Engineer: A lone tryptophan marks this site on our target, 5-hydroxymethyl-dUMP N-hydrolase. The target sequence is: MNIYFCGSIRGGRQDVVIYQTIVKKLQQYGNVLTEHVSYDSLSDKGEDKDGDKAIHDRDVQWLTMSDVIVAEVTQPSLGVGYELGRAVAMNKRILCLFRPFSGKVLSAMIRGASAKPLFQVQDYKEDEVENILEEYFETLTKN

The 76-residue minibinder starts as: SEKEKVAEKVKELAEKAEKVAEEAKKSPEITSKTPIGQAMMAVQKELNELARDNDDETRKRAMALIMRMWAKALGQ

A model of the two together, with the target as the first chain:
Amino acid sequence: MNIYFCGSIRGGRQDVVIYQTIVKKLQQYGNVLTEHVSYDSLSDKGEDKDGDKAIHDRDVQWLTMSDVIVAEVTQPSLGVGYELGRAVAMNKRILCLFRPFSGKVLSAMIRGASAKPLFQVQDYKEDEVENILEEYFETLTKN
Amino acid sequence: SEKEKVAEKVKELAEKAEKVAEEAKKSPEITSKTPIGQAMMAVQKELNELARDNDDETRKRAMALIMRMWAKALGQ
């Protein structure tokens, strides 16, 4: 099973720990496609090694190859929104994870897109995320 | 030593990543159903396992190899 994970790059420094927790858990269910674990290593070779087209085309290719999309949507992100829109158009199975106690309000474009079984919006607290993922993937394997 | 074994695995996977990326660059389609897409994902899976099971330096190197592999495969 190929799993695409995305979350905000701009807020990622505040959210890096929860993103890493999610990615580590997702690795138990499949091959995780994500840029969030590598974002410092490419800068060591010089600035702007990867251009915008390379980033876009890789991420869209990863979406295309994925069976399931998991998005952390607490921190607003145009990039995550774009990726979710592309994934919906591809009829991908999508889980959006939102922290309601963050002080943030989830966009109506995301929360209102909830339509089981393919598009699920799940509110969570950090200490619940592993159990939520466990239940989600058990449901997928049962059909 | 354990460090030398990991360094050899990194070199092996770097060579595999280069090889599969060059083949993918010539392919008309890269999907989860094509042989070349499956080969790309197999190398990426080994690199992800290397990143998961080792120190931070190895993790960063493995992730850089994944990114380079895809950039090359997509003509970038």

Analyst: Every structure and binding effect here is computed, not measured. Each variant mutates the binder and is compared with the reference, the best design so far.

Engineer: Claim: the R52N variant and the reference bind about equally. True or false?

Analyst: False; it is predicted to bind worse. R52, on binder helix 2, only grazes target Q27, yet asparagine leaves no reliable pose. That faint contact hardly explains the loss.

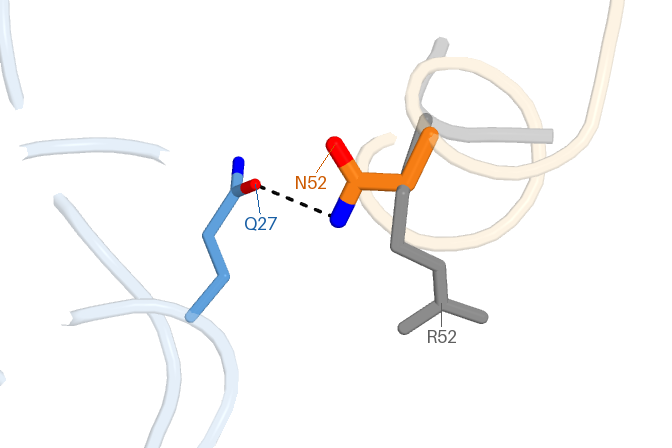
R52N near target Q27, with the old side chain gray, the new orange and target residues blue. Throughout, dashed lines are the polar contacts of just the one model drawn; the text follows the consensus of the predictions, so the two can differ.

Engineer: Is it correct that E29D outperforms the reference?

Analyst: No, it is predicted to underperform. This binder loop position has no lasting target contact, so it is unclear why shortening it makes the pose uncertain.

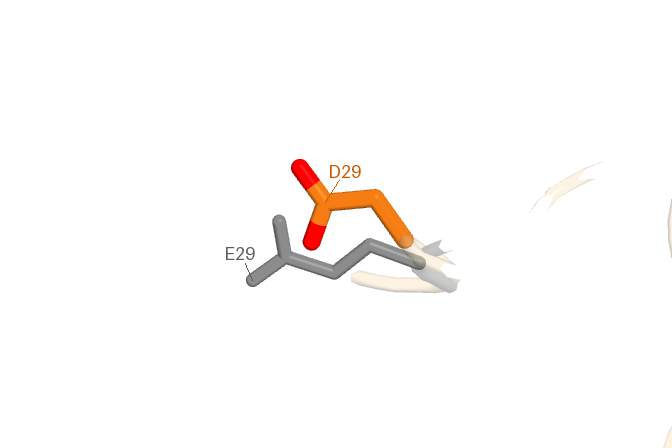
E29D, with no target residue close enough to draw.

Engineer: Can you tell me whether K45R damages the interface?

Analyst: Yes, predicted binding suffers. K45, on helix 2, brushes target N31. Arginine keeps the charge but yields no dependable pose, perhaps because its broader tip fits poorly.

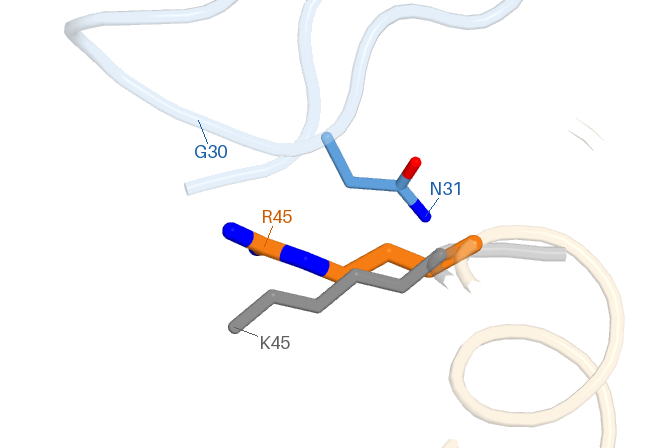
K45R beside target G30 and N31.

Engineer: True or false: A71D and the reference bind about equally?

Analyst: False; it is predicted to bind better and becomes the reference. On helix 3, alanine makes no steady contact, whereas aspartate forms a salt bridge with target R58. That likely outweighs binder Q76 losing its hydrogen bond to the target's A54 backbone.

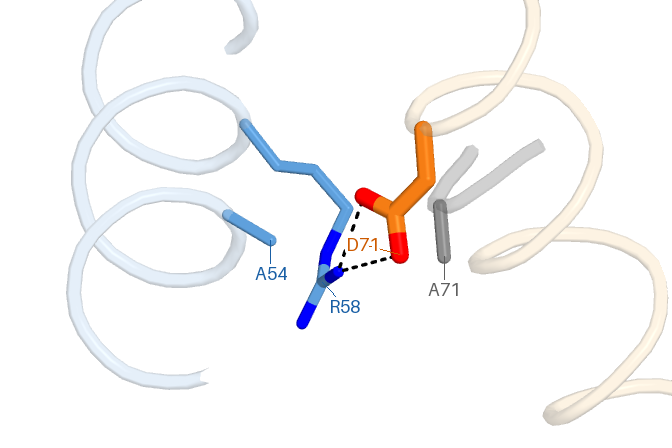
A71D with target A54 and R58.

Engineer: Does M67Q outperform the reference?

Analyst: No, modelled binding is weaker. This helix 3 methionine rests against target H36 and R58. Glutamine hydrogen-bonds to R58, possibly competing with binder D71, whose salt bridge disappears. Binder N48 also loses hydrogen bonds to target N31 and V32.

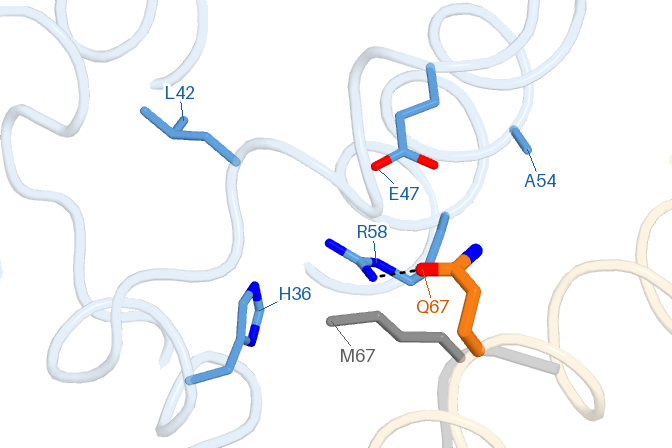
M67Q among target H36, L42, E47, A54 and R58.

Engineer: Would W70M damage the interface?

Analyst: Yes, binding is expected to suffer. Methionine on helix 3 meets the same target residues as tryptophan: R58, Q61, W62 and M65. But the pose shifts, and despite new contacts elsewhere, binder M41 leaves target L33. The rigid ring may help set the binder's position.

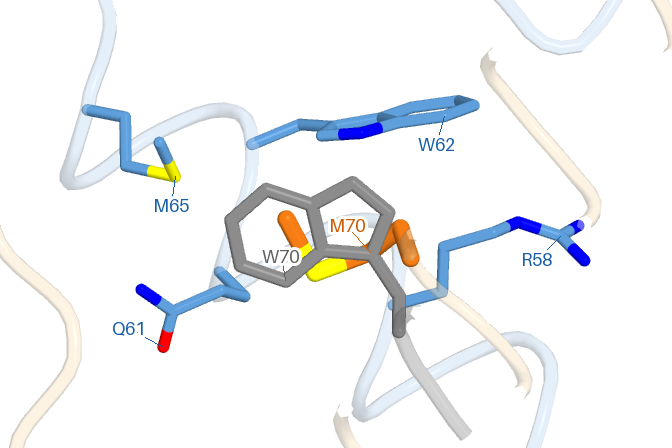
W70M against target R58, Q61, W62 and M65.

Engineer: Claim: R52K binds about as well as the reference.

Analyst: False; predicted binding is far worse, with no trustworthy pose. In this reference, R52 lies against target Q27 and forms a salt bridge with target E35. Lysine keeps the charge, so arginine's reach and branched tip, which asparagine also lacks, may matter.

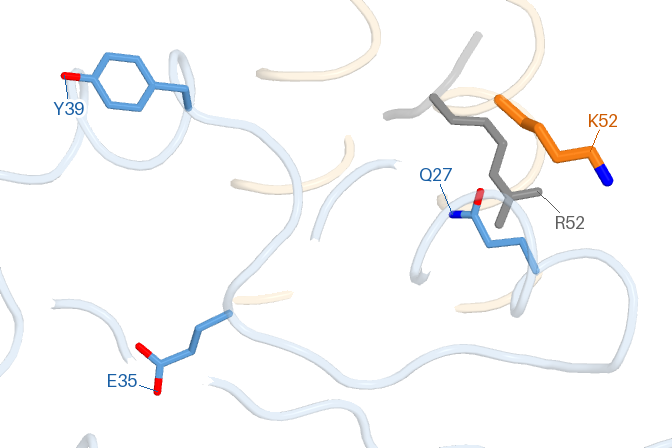
R52K near target Q27, E35 and Y39.

Engineer: Is it correct to say Q44N outperforms the reference?

Analyst: Correct, by a large predicted margin, and it is carried forward. Glutamine on helix 2 hydrogen-bonds to the target's L33 backbone. Asparagine instead bonds to target N31 and the V32 backbone. The pose shifts, adding hydrogen bonds from the binder's K45 backbone to target N31 and from binder N48 to target Q27, while helix 3 sheds some packing. The shorter amide probably seats helix 2 better along the target strand.

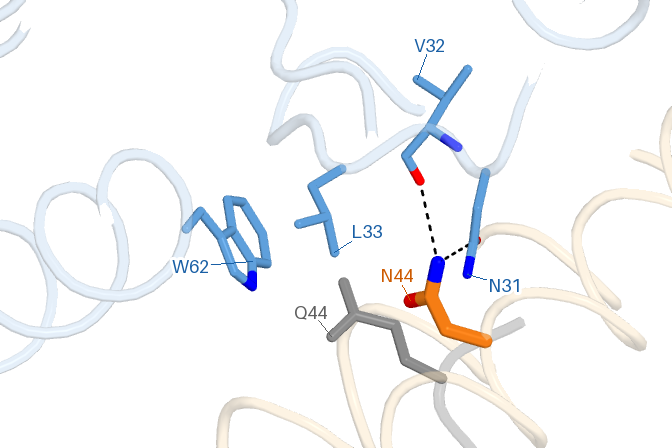
Q44N with target N31, V32, L33 and W62.

Engineer: Does K60E harm the interface?

Analyst: Yes, computed binding declines. Neither residue at this helix 3 position holds a target contact, but the binder moves and its N44 loses the bonds to target N31 and V32. The charge reversal seems to act indirectly.

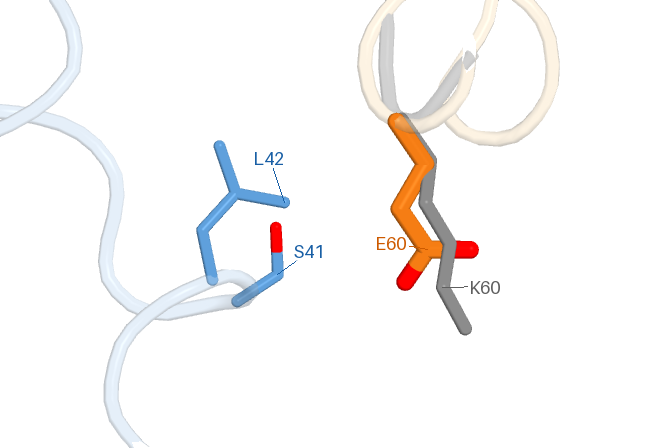
K60E near target S41 and L42, with the old binder laid onto the new pose.

Engineer: Q76D and the reference bind about equally. True or false?

Analyst: True in the prediction, so the reference stays. The binder's terminal glutamine leans on target A54, while aspartate finds no stable partner. That contact appears dispensable.

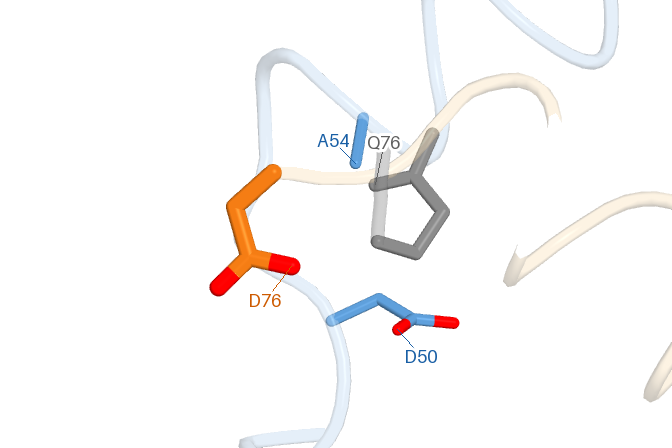
Q76D near target D50 and A54.

Engineer: With N44 in place, does W70M outperform the reference?

Analyst: No, it is predicted to underperform badly. Tryptophan now covers target L33, W62 and M65. Methionine keeps W62 but trades the other two for target R58 and Q61, and binder M41 and N44 lose hydrogen bonds to target N31. Again, a thin, flexible chain seems a poor substitute for a broad ring.

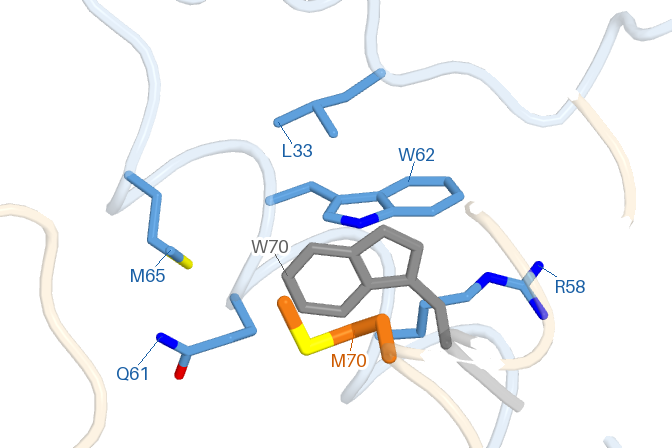
W70M among target L33, R58, Q61, W62 and M65.

Engineer: Can you tell me whether S32V damages the interface?

Analyst: It is predicted to benefit binding, and it is kept. Serine in this binder loop scarcely reaches target M65, whereas valine nestles against it. A nonpolar partner plausibly suits that methionine, although binder R52 loses contact with target Q28.

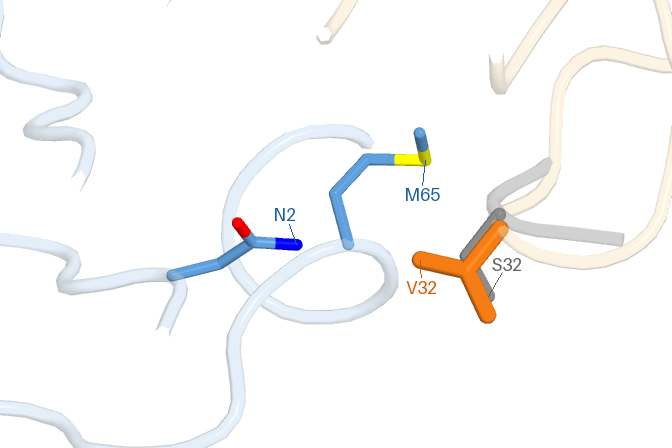
S32V beside target N2 and M65.

Engineer: Claim: M67R and the reference bind about equally.

Analyst: True, as modelled, and methionine stays. It now touches target E35, V37 and W62. Arginine makes a salt bridge with E35 but sits near the target's positive R58, and binder K60 loses its pairing with target D40. Gains and costs may cancel.

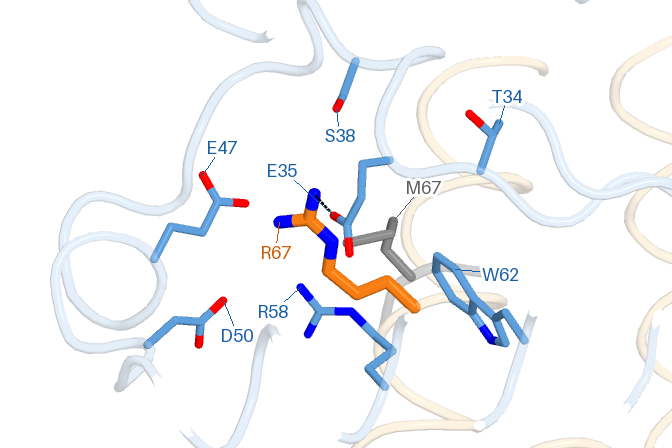
M67R with target residues including E35, R58 and W62.

Engineer: Is it correct that N44S outperforms the reference?

Analyst: Incorrect; predicted binding is far weaker, and no convincing pose emerges. Serine may be too short to bridge target N31 and the V32 backbone as asparagine does, while glutamine seems too long.

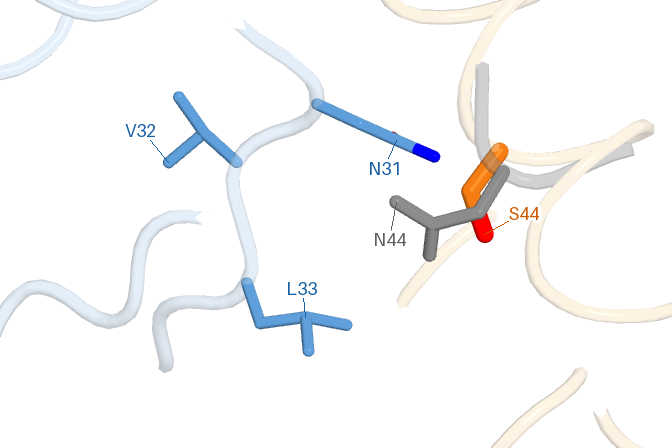
N44S laid onto the earlier design's pose, beside target N31, V32 and L33.

Engineer: Would M63G damage the interface?

Analyst: Yes, severely, in the prediction. Methionine on helix 3 presses against target V37, which glycine hardly reaches. Binder N44 and K45 also lose contacts with the target strand. Glycine removes nonpolar surface and may loosen the helix.

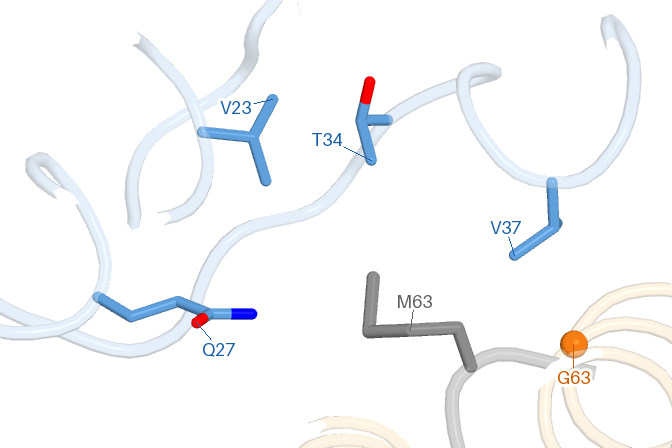
M63G near target V23, Q27, T34 and V37.

Engineer: True or false: M67W binds about as well as the reference?

Analyst: False; it is expected to bind worse. Tryptophan meets target S41 instead of E35, V37 and W62, and binder D56 and K60 lose salt bridges to target K24 and D40. The ring may be too bulky for a space that accepts flexible methionine or arginine.

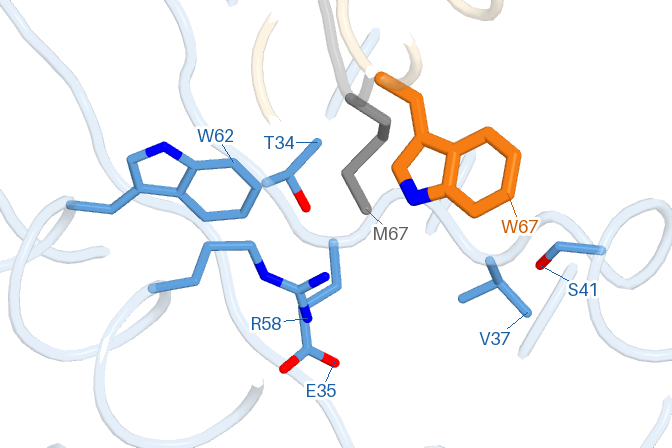
M67W with target residues including E35, V37, S41 and W62.

Engineer: Does R59D outperform the reference?

Analyst: No, computed binding is far worse. Despite their like charges, this helix 3 arginine lies along target K24, and it hydrogen-bonds to target Q27. Aspartate merely skims K24, and the salt bridges from binder D56 and K60 vanish. Reach apparently matters more than opposite charge here.

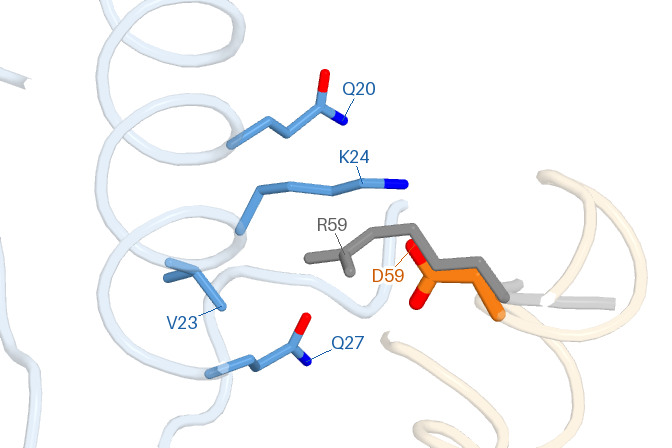
R59D near target Q20, V23, K24 and Q27.

Engineer: Which design comes out best?

Analyst: The one carrying A71D, Q44N and S32V. It is predicted to bind far better than the start, with a confidently modelled interface. Its sequence is: SEKEKVAEKVKELAEKAEKVAEEAKKSPEITVKTPIGQAMMAVNKELNELARDNDDETRKRAMALIMRMWDKALGQ

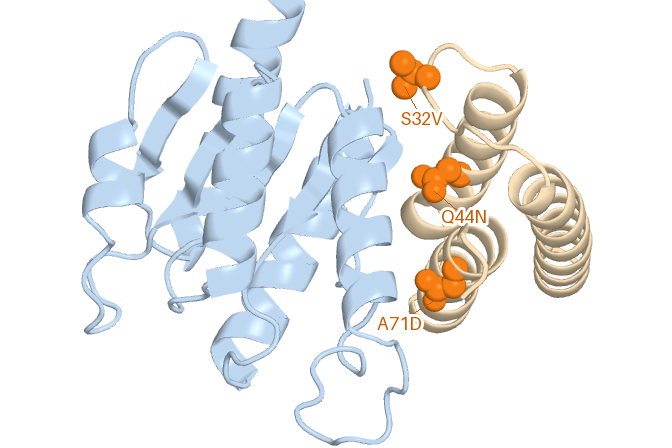
The final complex, with the target pale blue, the binder pale orange and side chains that differ from the start as orange spheres.

Engineer: What does this target want from a binder?

Analyst: Along the target strand at N31 and V32, the predictions favor short amides that can hydrogen-bond to both side chain and backbone. Binder N44 and N48 supply these, supported by the backbone of binder M41 and K45.

Over target L33, W62 and M65, they favor nonpolar cover: a broad aromatic ring at binder 70, with methionine at 41 and valine at 32. Binder M63 and M67 extend the packing to target V37.

Around these patches, they favor arginines at binder 52 and 59 reaching target Q27, and aspartate at binder 71 facing target R58. Binder D56 and K60 pair with target K24 and D40, though no variant isolates those bridges.

The predictions argue against changing the length of binder N44, shrinking W70 or M63, placing glutamine or tryptophan at 67, and reversing the charge at 59 or 60. Even conservative swaps such as E29D, K45R and R52K weaken predicted binding, so shape needs as much attention as charge.